# Substitutions in a minibinder against a Brevundimonas DUF4440 protein

The target was a DUF4440 domain-containing protein from Brevundimonas. Its site spanned helices, strands and loops, mixing aromatic and charged side chains.

Target sequence: MPAALVAALSLAAFAQPTPLETAVMAADAKLFAVFFEGCDPAGLRAMLTDDFEFFDDRGGRVATDADGFVAQYAVRCQHRSAPDAWRTRREALRDGLAVYPINNYGAVETGEHVFYERQGDGPERRVGRARFTQMWKQEGTEWKLARVFSYDHSALP

Starting 74-residue minibinder: MTERERLIERAKKVLREEYKKYKREYGEDPSLWAFLLFLFREGLWSPDNAAPEFPGFNYFEFQDIAEELYNEVR

Here is the predicted structure of the unmutated complex.
């Protein structure tokens, strides 16, 4: 077998996400789109465990449970309808993303996320980045976020 | 003016000085994201210990007040 054929097969095999990675990445994208860009408190609540906690190196322990977190989100997300509202988009970078099973519970996800910002209908700019570690609980076919650690925040030029 | 409105105006006076401080230290205007990061690193807000300028404001309310100030000064 020529070395080129072996290398091509190896790259394809290593590049494809596993079923676990696919499921967690999909849940991650859905949740944070609702959190940063939508205003859907019931939808967000459904994606969190009751004992959800959020640690952020900027604000500390910013969520101690899901109900309290969603209540604060519900108030803030209403302001996004203003014509000059600032909006954030969060992207978990595929490069360096890792997902590991936690036996009898779910999965841990680690990586880097970047933040984009715009005002109203204005142009979007890439403004910051951080590392994250997130714990996901599997409930049947659903994945619920149990813990968020967002850390090593820095502004981008 | 309500008590909450008074507290917000007091907070904005502090945040306005922080905006000027950023410009002096970095020689440029911040993005909103960079301004918020700067404010948190200045230690102006914490979940366990509210600074006198920000009593009773949660993490998101602090950010909303900073955003309002940012729109006024940029």
């Amino acid at each position: 077998m020529p070395a080129a054929l072996v290398a091509a097969l190896s790259l394809a095999a290593f590049a494809q996400p596993t079923p676990l990675e696919t499921a967690v990445m999909a849940a991650d994208a859905k949740l944070f789109a609702v959190f940063f860009e939508g205003c859907d408190p019931a939808g967000l609540r459904a994606m969190l465990t009751d004992d959800f906690e959020f640690f952020d190196d900027r604000g500390g322990r910013v969520a101690t449970d899901a109900d309290g977190f969603v209540a604060q989100y519900a108030v803030r997300c209403q302001h996004r309808s203003a014509p000059d509202a600032w909006r954030t988009r969060r992207e978990a970078l595929r490069d360096g993303l890792a997902v590991y099973p936690i036996n009898n519970y779910g999965a841990v996800e680690t990586g880097e996320h970047v933040f984009y910002e715009r005002q109203g209908d204005g142009p979007e700019r890439r403004v910051g980045r951080a590392r994250f570690t997130q714990m996901w609980k599997q409930e049947g076919t659903e994945w619920k976020l149990a813990r968020v650690f967002s850390y090593d925040h820095s502004a981008l030029p | 003016m309500t008590e909450r409105e008074r507290l917000i105006e007091r907070a904005k006076k502090v945040l306005r000085e922080e905006y000027k401080k950023y410009k002096r230290e970095y020689g440029e205007d911040p993005s909103l994201w960079a301004f918020l990061l700067f404010l948190f690193r200045e230690g102006l807000w914490s979940p366990d210990n509210a600074a006198p300028e920000f009593p009773g404001f949660n993490y998101f309310e602090f950010q909303d007040i900073a955003e309002e100030l940012y729109n006024e000064v940029r």

The binder's second helix lay against target F115, V127 and the H153 loop, while its third reached target F69, R76 and W86. All structures and effects on binding were computed by a predictive model, not measured.

## W33Y, Y59F and N71S

Binder W33 lay among target F115, V127 and H153, Y59 hydrogen-bonded to target R58, and N71 to target W86 and Q119. The mutant was predicted to bind about as well as the start, which was retained. Y33 added hydrogen bonds to target H153 and the R129 backbone, perhaps offsetting those lost to R58 and Q119.

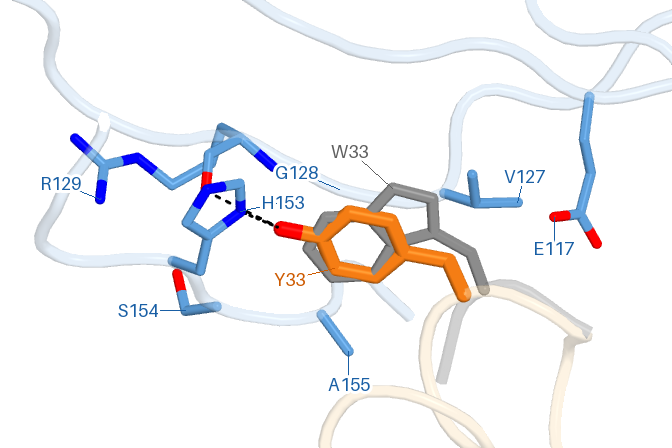
W33Y, with the old side chain gray, the new one orange, and target residues including R129 and H153 blue. Dashes in these pictures mark polar contacts in a single prediction; some don't hold up in repeat predictions, and the text doesn't count them.

## W33F and Y59W

Binder W33 also reached target S154, and Y59 rested against target G59 and V62. This pair was predicted to bind better, and both substitutions were carried forward. F33 kept its predecessor's contacts except target S154, while W59 exchanged the bond to target R58 for contact with D56. The larger ring at 59 may have covered more surface, but neither substitution was tested alone.

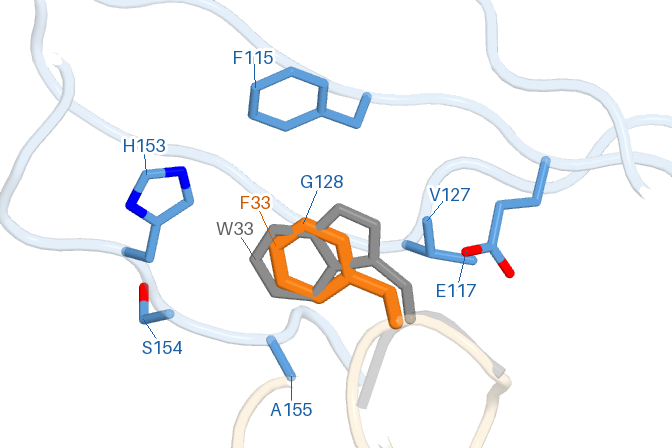
W33F beside target F115, V127 and S154.

## F33L, R41S and N58T

Binder F33 touched target H153, whose backbone hydrogen-bonded to binder R41, and N58 met target Q72. Predicted binding was far worse than for the best design so far. Neither L33 nor S41 held target H153, and T58 only grazed target Q72. A looser grip on the H153 loop was a plausible cause.

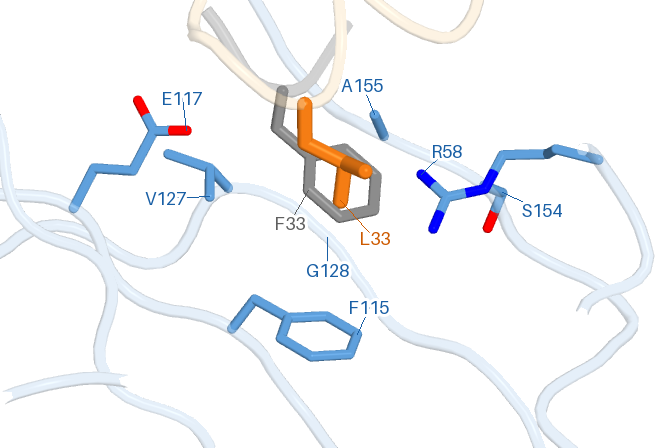
F33L near target F115, V127 and A155.

## K23V and F33W

Binder K23 had no lasting target contact, while F33 sat against target F115 and V127. The mutant was predicted to bind worse. W33 regained target S154, the L32 backbone bonded to target E117, and V23 stayed off the interface. These contacts did not explain the decline, though valine may have suited the first helix poorly.

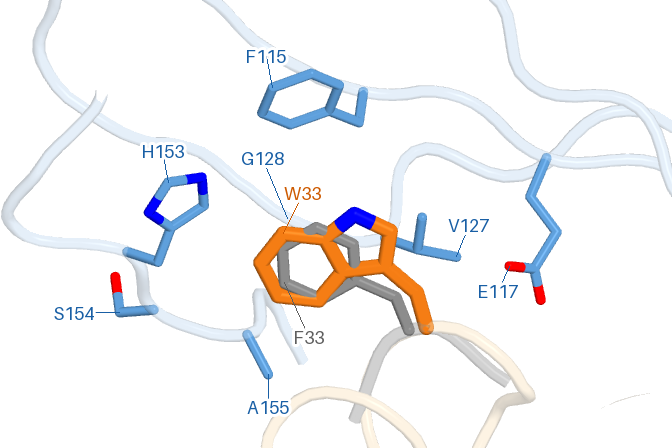
F33W among target F115, H153 and S154.

## L32F and F40Y

Binder L32 leaned on target W86, and F40 on target R58. Enlarging both gave a design predicted to bind far worse. In an altered pose, F32 still met target W86, but Y40 left target R58 and hydrogen-bonded to the V62 backbone. The original arrangement may have lacked room for the added bulk.

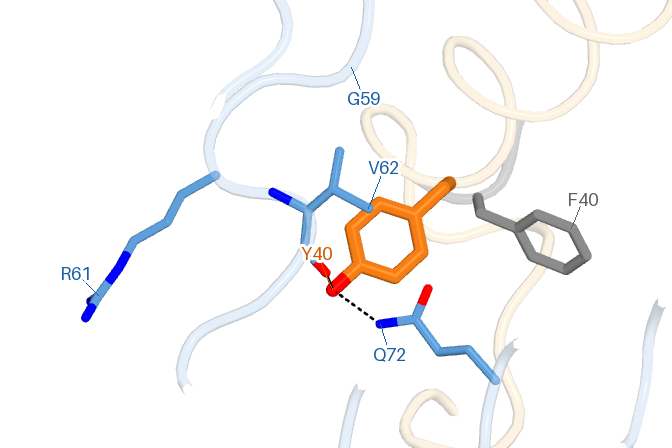
F40Y near target G59, R61 and V62, with the old binder overlaid on the new pose.

## F33S and R41Y

Binder F33 covered target F115, V127 and A155, and R41 held the target H153 backbone. Modelled binding became much worse. S33 hydrogen-bonded to target E117 but kept only V127 from the ring's packing partners, and Y41 bonded to target D57 instead. The new polar contacts apparently could not replace the lost ones.

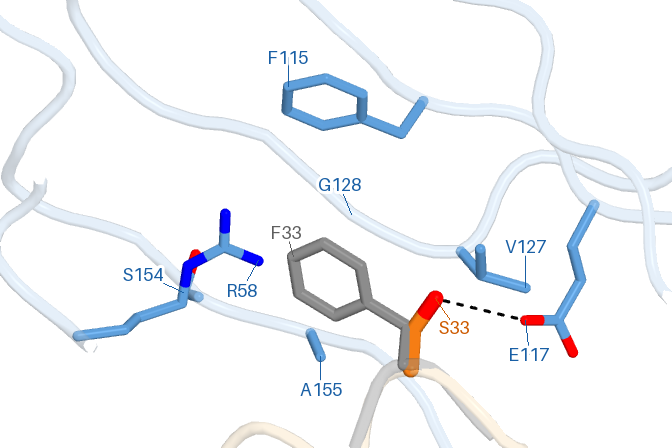
F33S beside target E117 and V127.

## F33M and W45Y

Binder F33 occupied the patch around target F115, and W45 touched target G59. The prediction was for far worse binding. M33 reached the same residues as the ring had, but Y45 lost steady contact, and binder E67 lost its bond to the target W86 backbone. Those losses, or methionine's flexibility, could have been responsible.

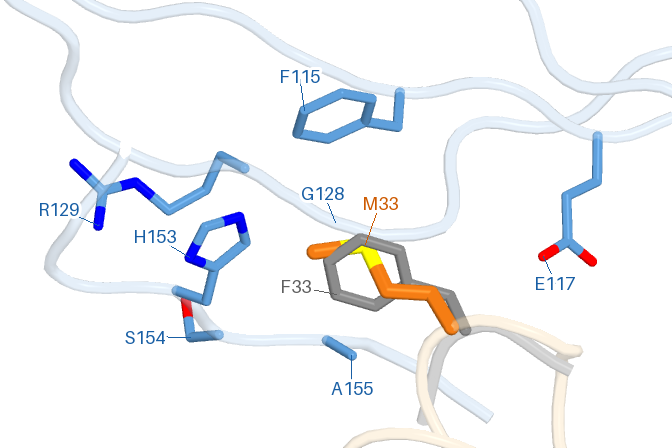
F33M near target F115, H153 and A155.

## R41Y and F60W

Binder R41 bonded to target H153, and F60 nestled among target F35, F69, Q72 and R76. This mutant was predicted to bind worse. W60 additionally reached target F54 and V62, but Y41 only brushed target H153, and binder N58 and D64 lost links to target Q72 and H79, respectively. These losses may have outweighed the larger ring's gains.

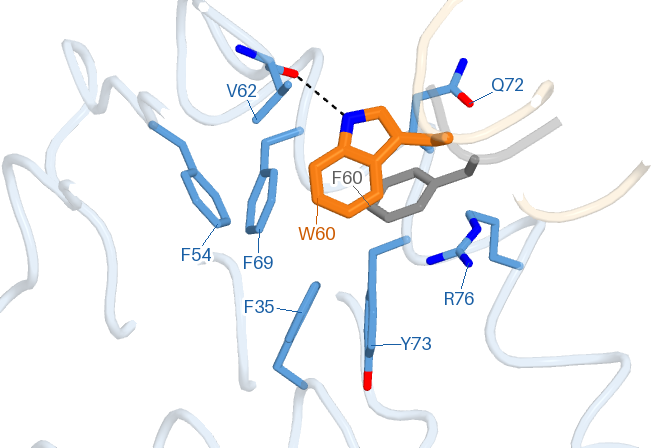
F60W among target F35, F54, V62 and F69.

## F60E and E67A

Binder F60 met the target's F35 and F69 rings, while E67 touched target W86 and bonded to its backbone. Together the substitutions worsened predicted binding. E60 formed a salt bridge with target R76 but left the rings, and A67 had no steady partner. Charge pairing seemed insufficient compensation.

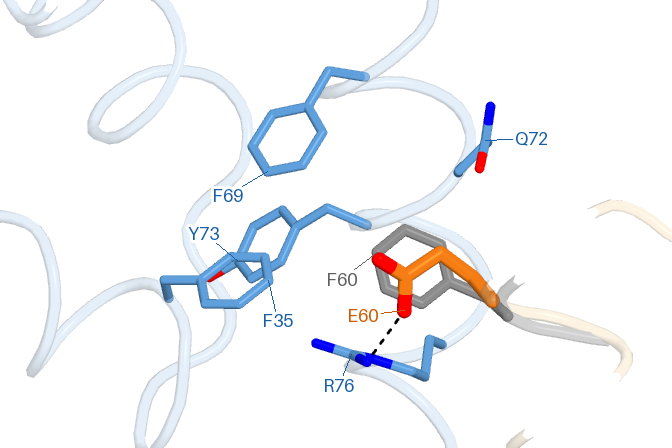
F60E beside target F35, F69 and R76.

## S31A and E67D

Binder S31 touched target V127, and E67 reached the target W86 backbone. The mutant was predicted to bind far worse. The pose changed, and although both residues kept their neighbours, D67 lacked the hydrogen bond. Aspartate may have been too short, though alanine could also have altered the binder's loop.

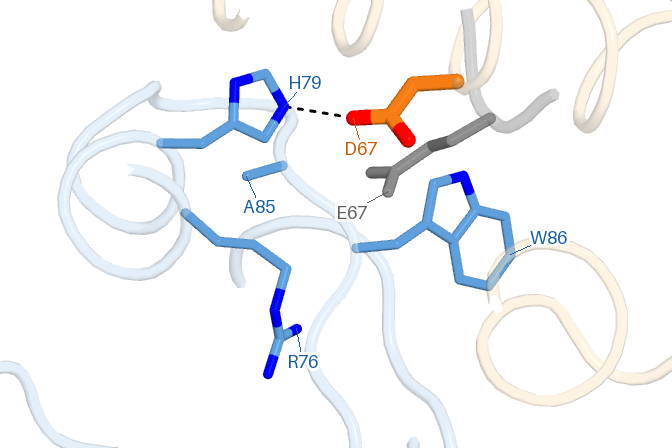
E67D near target R76 and W86.

## F33I and W45T

Binder F33 rested against target F115, V127 and H153, and W45 against target G59. Far worse binding was predicted. The binder sat differently, with I33 skimming target F36, T88 and E117 and T45 making no stable contact. Small branched side chains probably could not stand in for the rings.

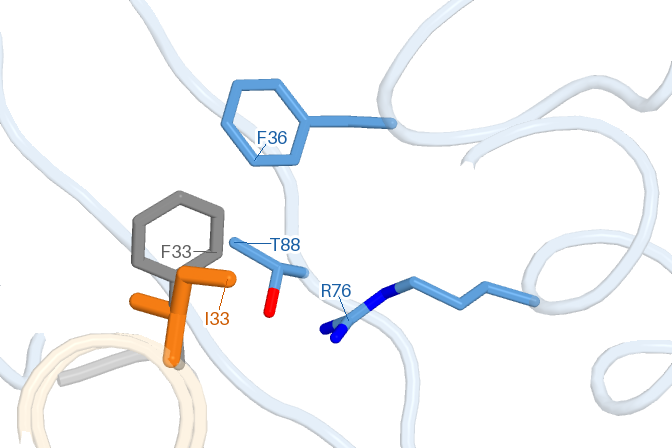
F33I near target F36 and T88, with the old binder overlaid on the new pose.

## F33L and E67L

Binder F33 engaged the target F115 patch, and E67 engaged target W86. With leucine at both positions, the design was predicted to bind much worse. It could not be placed reliably, so its new contacts were unknown. Removing both a ring and a hydrogen-bonding group may have weakened separate anchors.

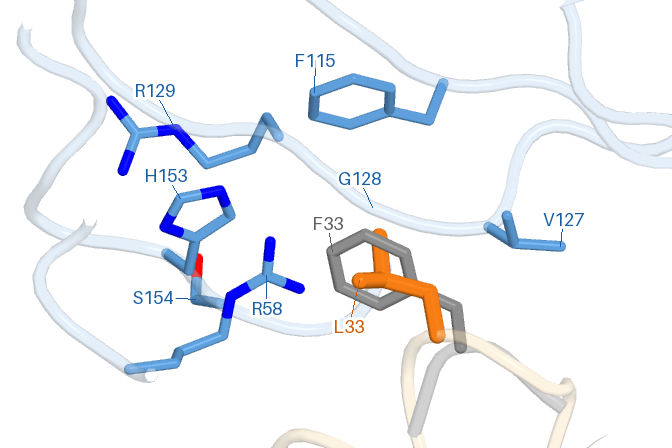
F33L with target F115, V127 and H153.

## F33M, L37Q and D64W

Binder F33 and L37 both touched target H153, while D64 formed a salt bridge with target R76 and a hydrogen bond with H79. Predicted binding was worse. M33 lost target G128, H153 and A155, Q37 kept the leucine's neighbours, and W64 touched target R76 and H79 without either polar link. Both thinner packing and the missing charge may have contributed.

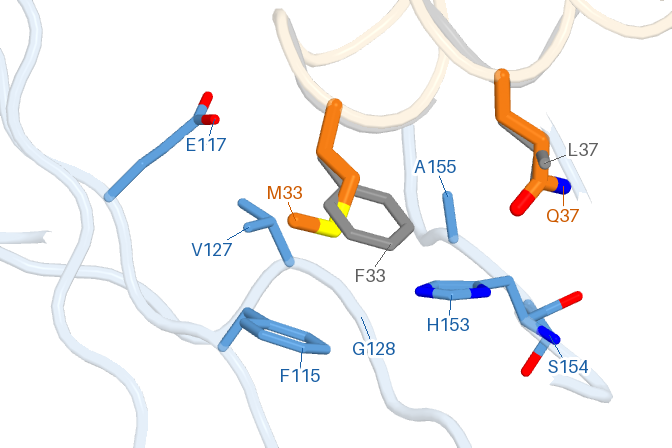
F33M and L37Q near target F115, H153 and S154.

## F33W, P47V and D64E

Binder F33 lay in the target F115 patch, P47 grazed target G59 and R61, and D64 paired with target R76 and H79. The mutant was predicted to bind better and became the best design so far, with all three substitutions kept.

V47 made a backbone-to-backbone hydrogen bond with target G59 and settled against R61 and V62. Proline lacks a backbone NH, so valine may have supplied a missing donor. E64 kept the polar links and added packing against target H79, while W33 had the same partners as F33. No substitution could be credited alone.

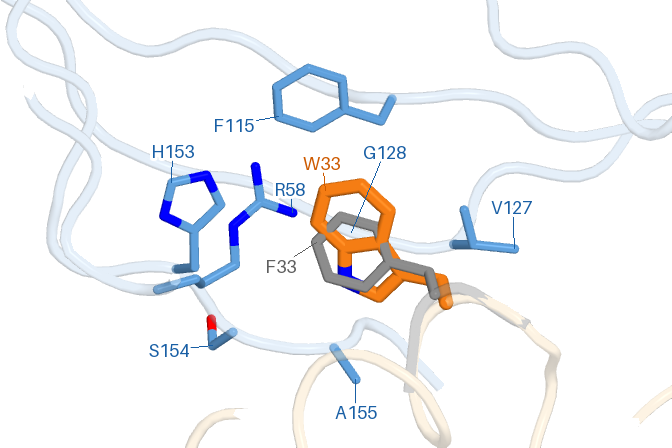
F33W beside target F115, V127 and H153.

## E18M and N71D

Binder E18 lay off the interface, and N71 hydrogen-bonded to target W86 and Q119. The pair was predicted to bind far worse than the best design so far. M18 made no steady contact and D71 kept both bonds, but binder E64 lost target R76, including the salt bridge. That indirect loss may have mattered, though its cause was unclear.

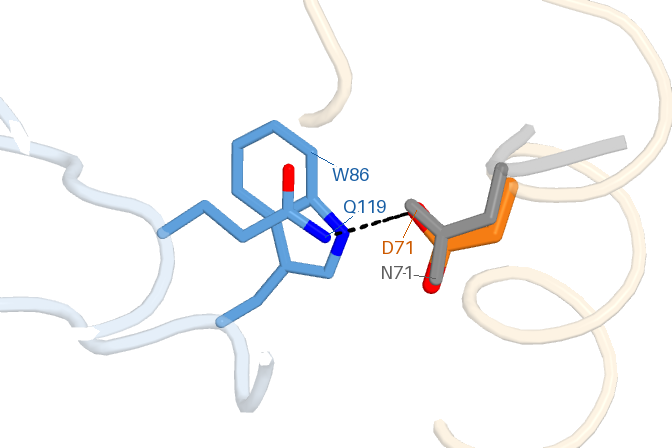
N71D beside target W86 and Q119.

## L7E, D29P and R41K

Binder L7 and D29 had no regular target partners, and R41 bonded to the target H153 backbone. Predicted binding was essentially unchanged, and the substitutions were not kept. E7 and P29 stayed clear, and K41 scarcely reached target H153. New bonds from the binder's P30 and L32 backbones to target R125 and E117 may have compensated.

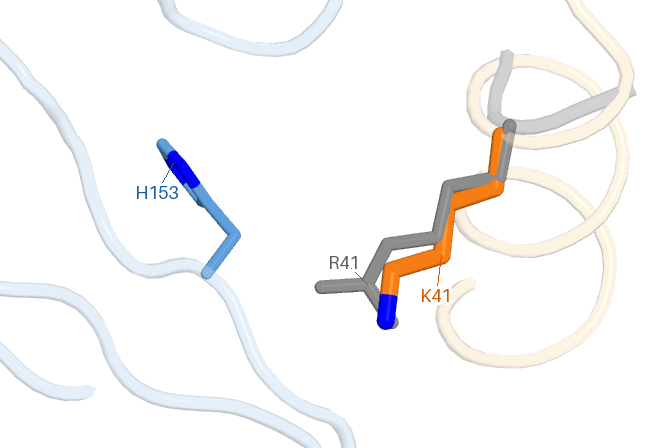
R41K beside target H153.

## The final design and what the target favored

The best design overall carried Y59W, P47V and D64E, with position 33 back at tryptophan. It was predicted to bind far better than the start, with a confidently modelled interface.

Final sequence: MTERERLIERAKKVLREEYKKYKREYGEDPSLWAFLLFLFREGLWSVDNAAPEFPGFNWFEFQEIAEELYNEVR

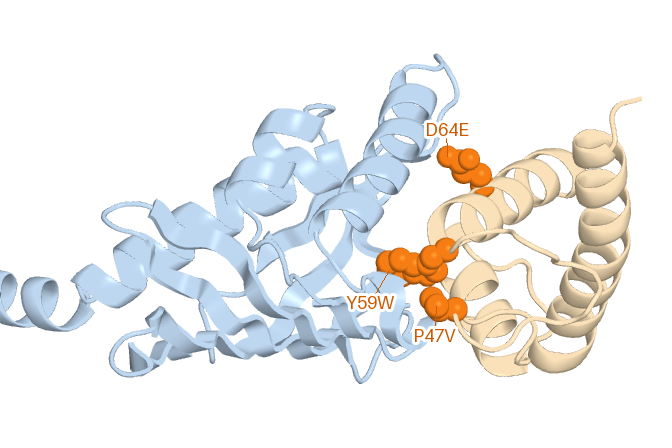
The final complex, with the target pale blue, the binder pale orange and side chains that differ from the start as orange spheres.

The predictions favor an aromatic ring at binder position 33 against target F115, V127 and H153, and phenylalanine at 60 against target F35 and F69. Tryptophan at 59 and valine at 47 suit the surface around target V62, with the latter's backbone bonding to target G59. Binder L32, L37 and F40 complete the packing around target W86 and R58.

The favored polar contacts join binder E64 and E67 to target R76, and binder N71 and R74 to target W86 and Q119. Binder R41 holds the target H153 backbone, although lysine was tolerated in one combination.

The predictions disfavor non-aromatic residues at 33, added bulk at 32 and 40 together, and replacement of binder W45 or E67. They also disfavor new contacts that come at the cost of existing anchors. Because every mutant combined substitutions, these preferences for individual positions remain inferences.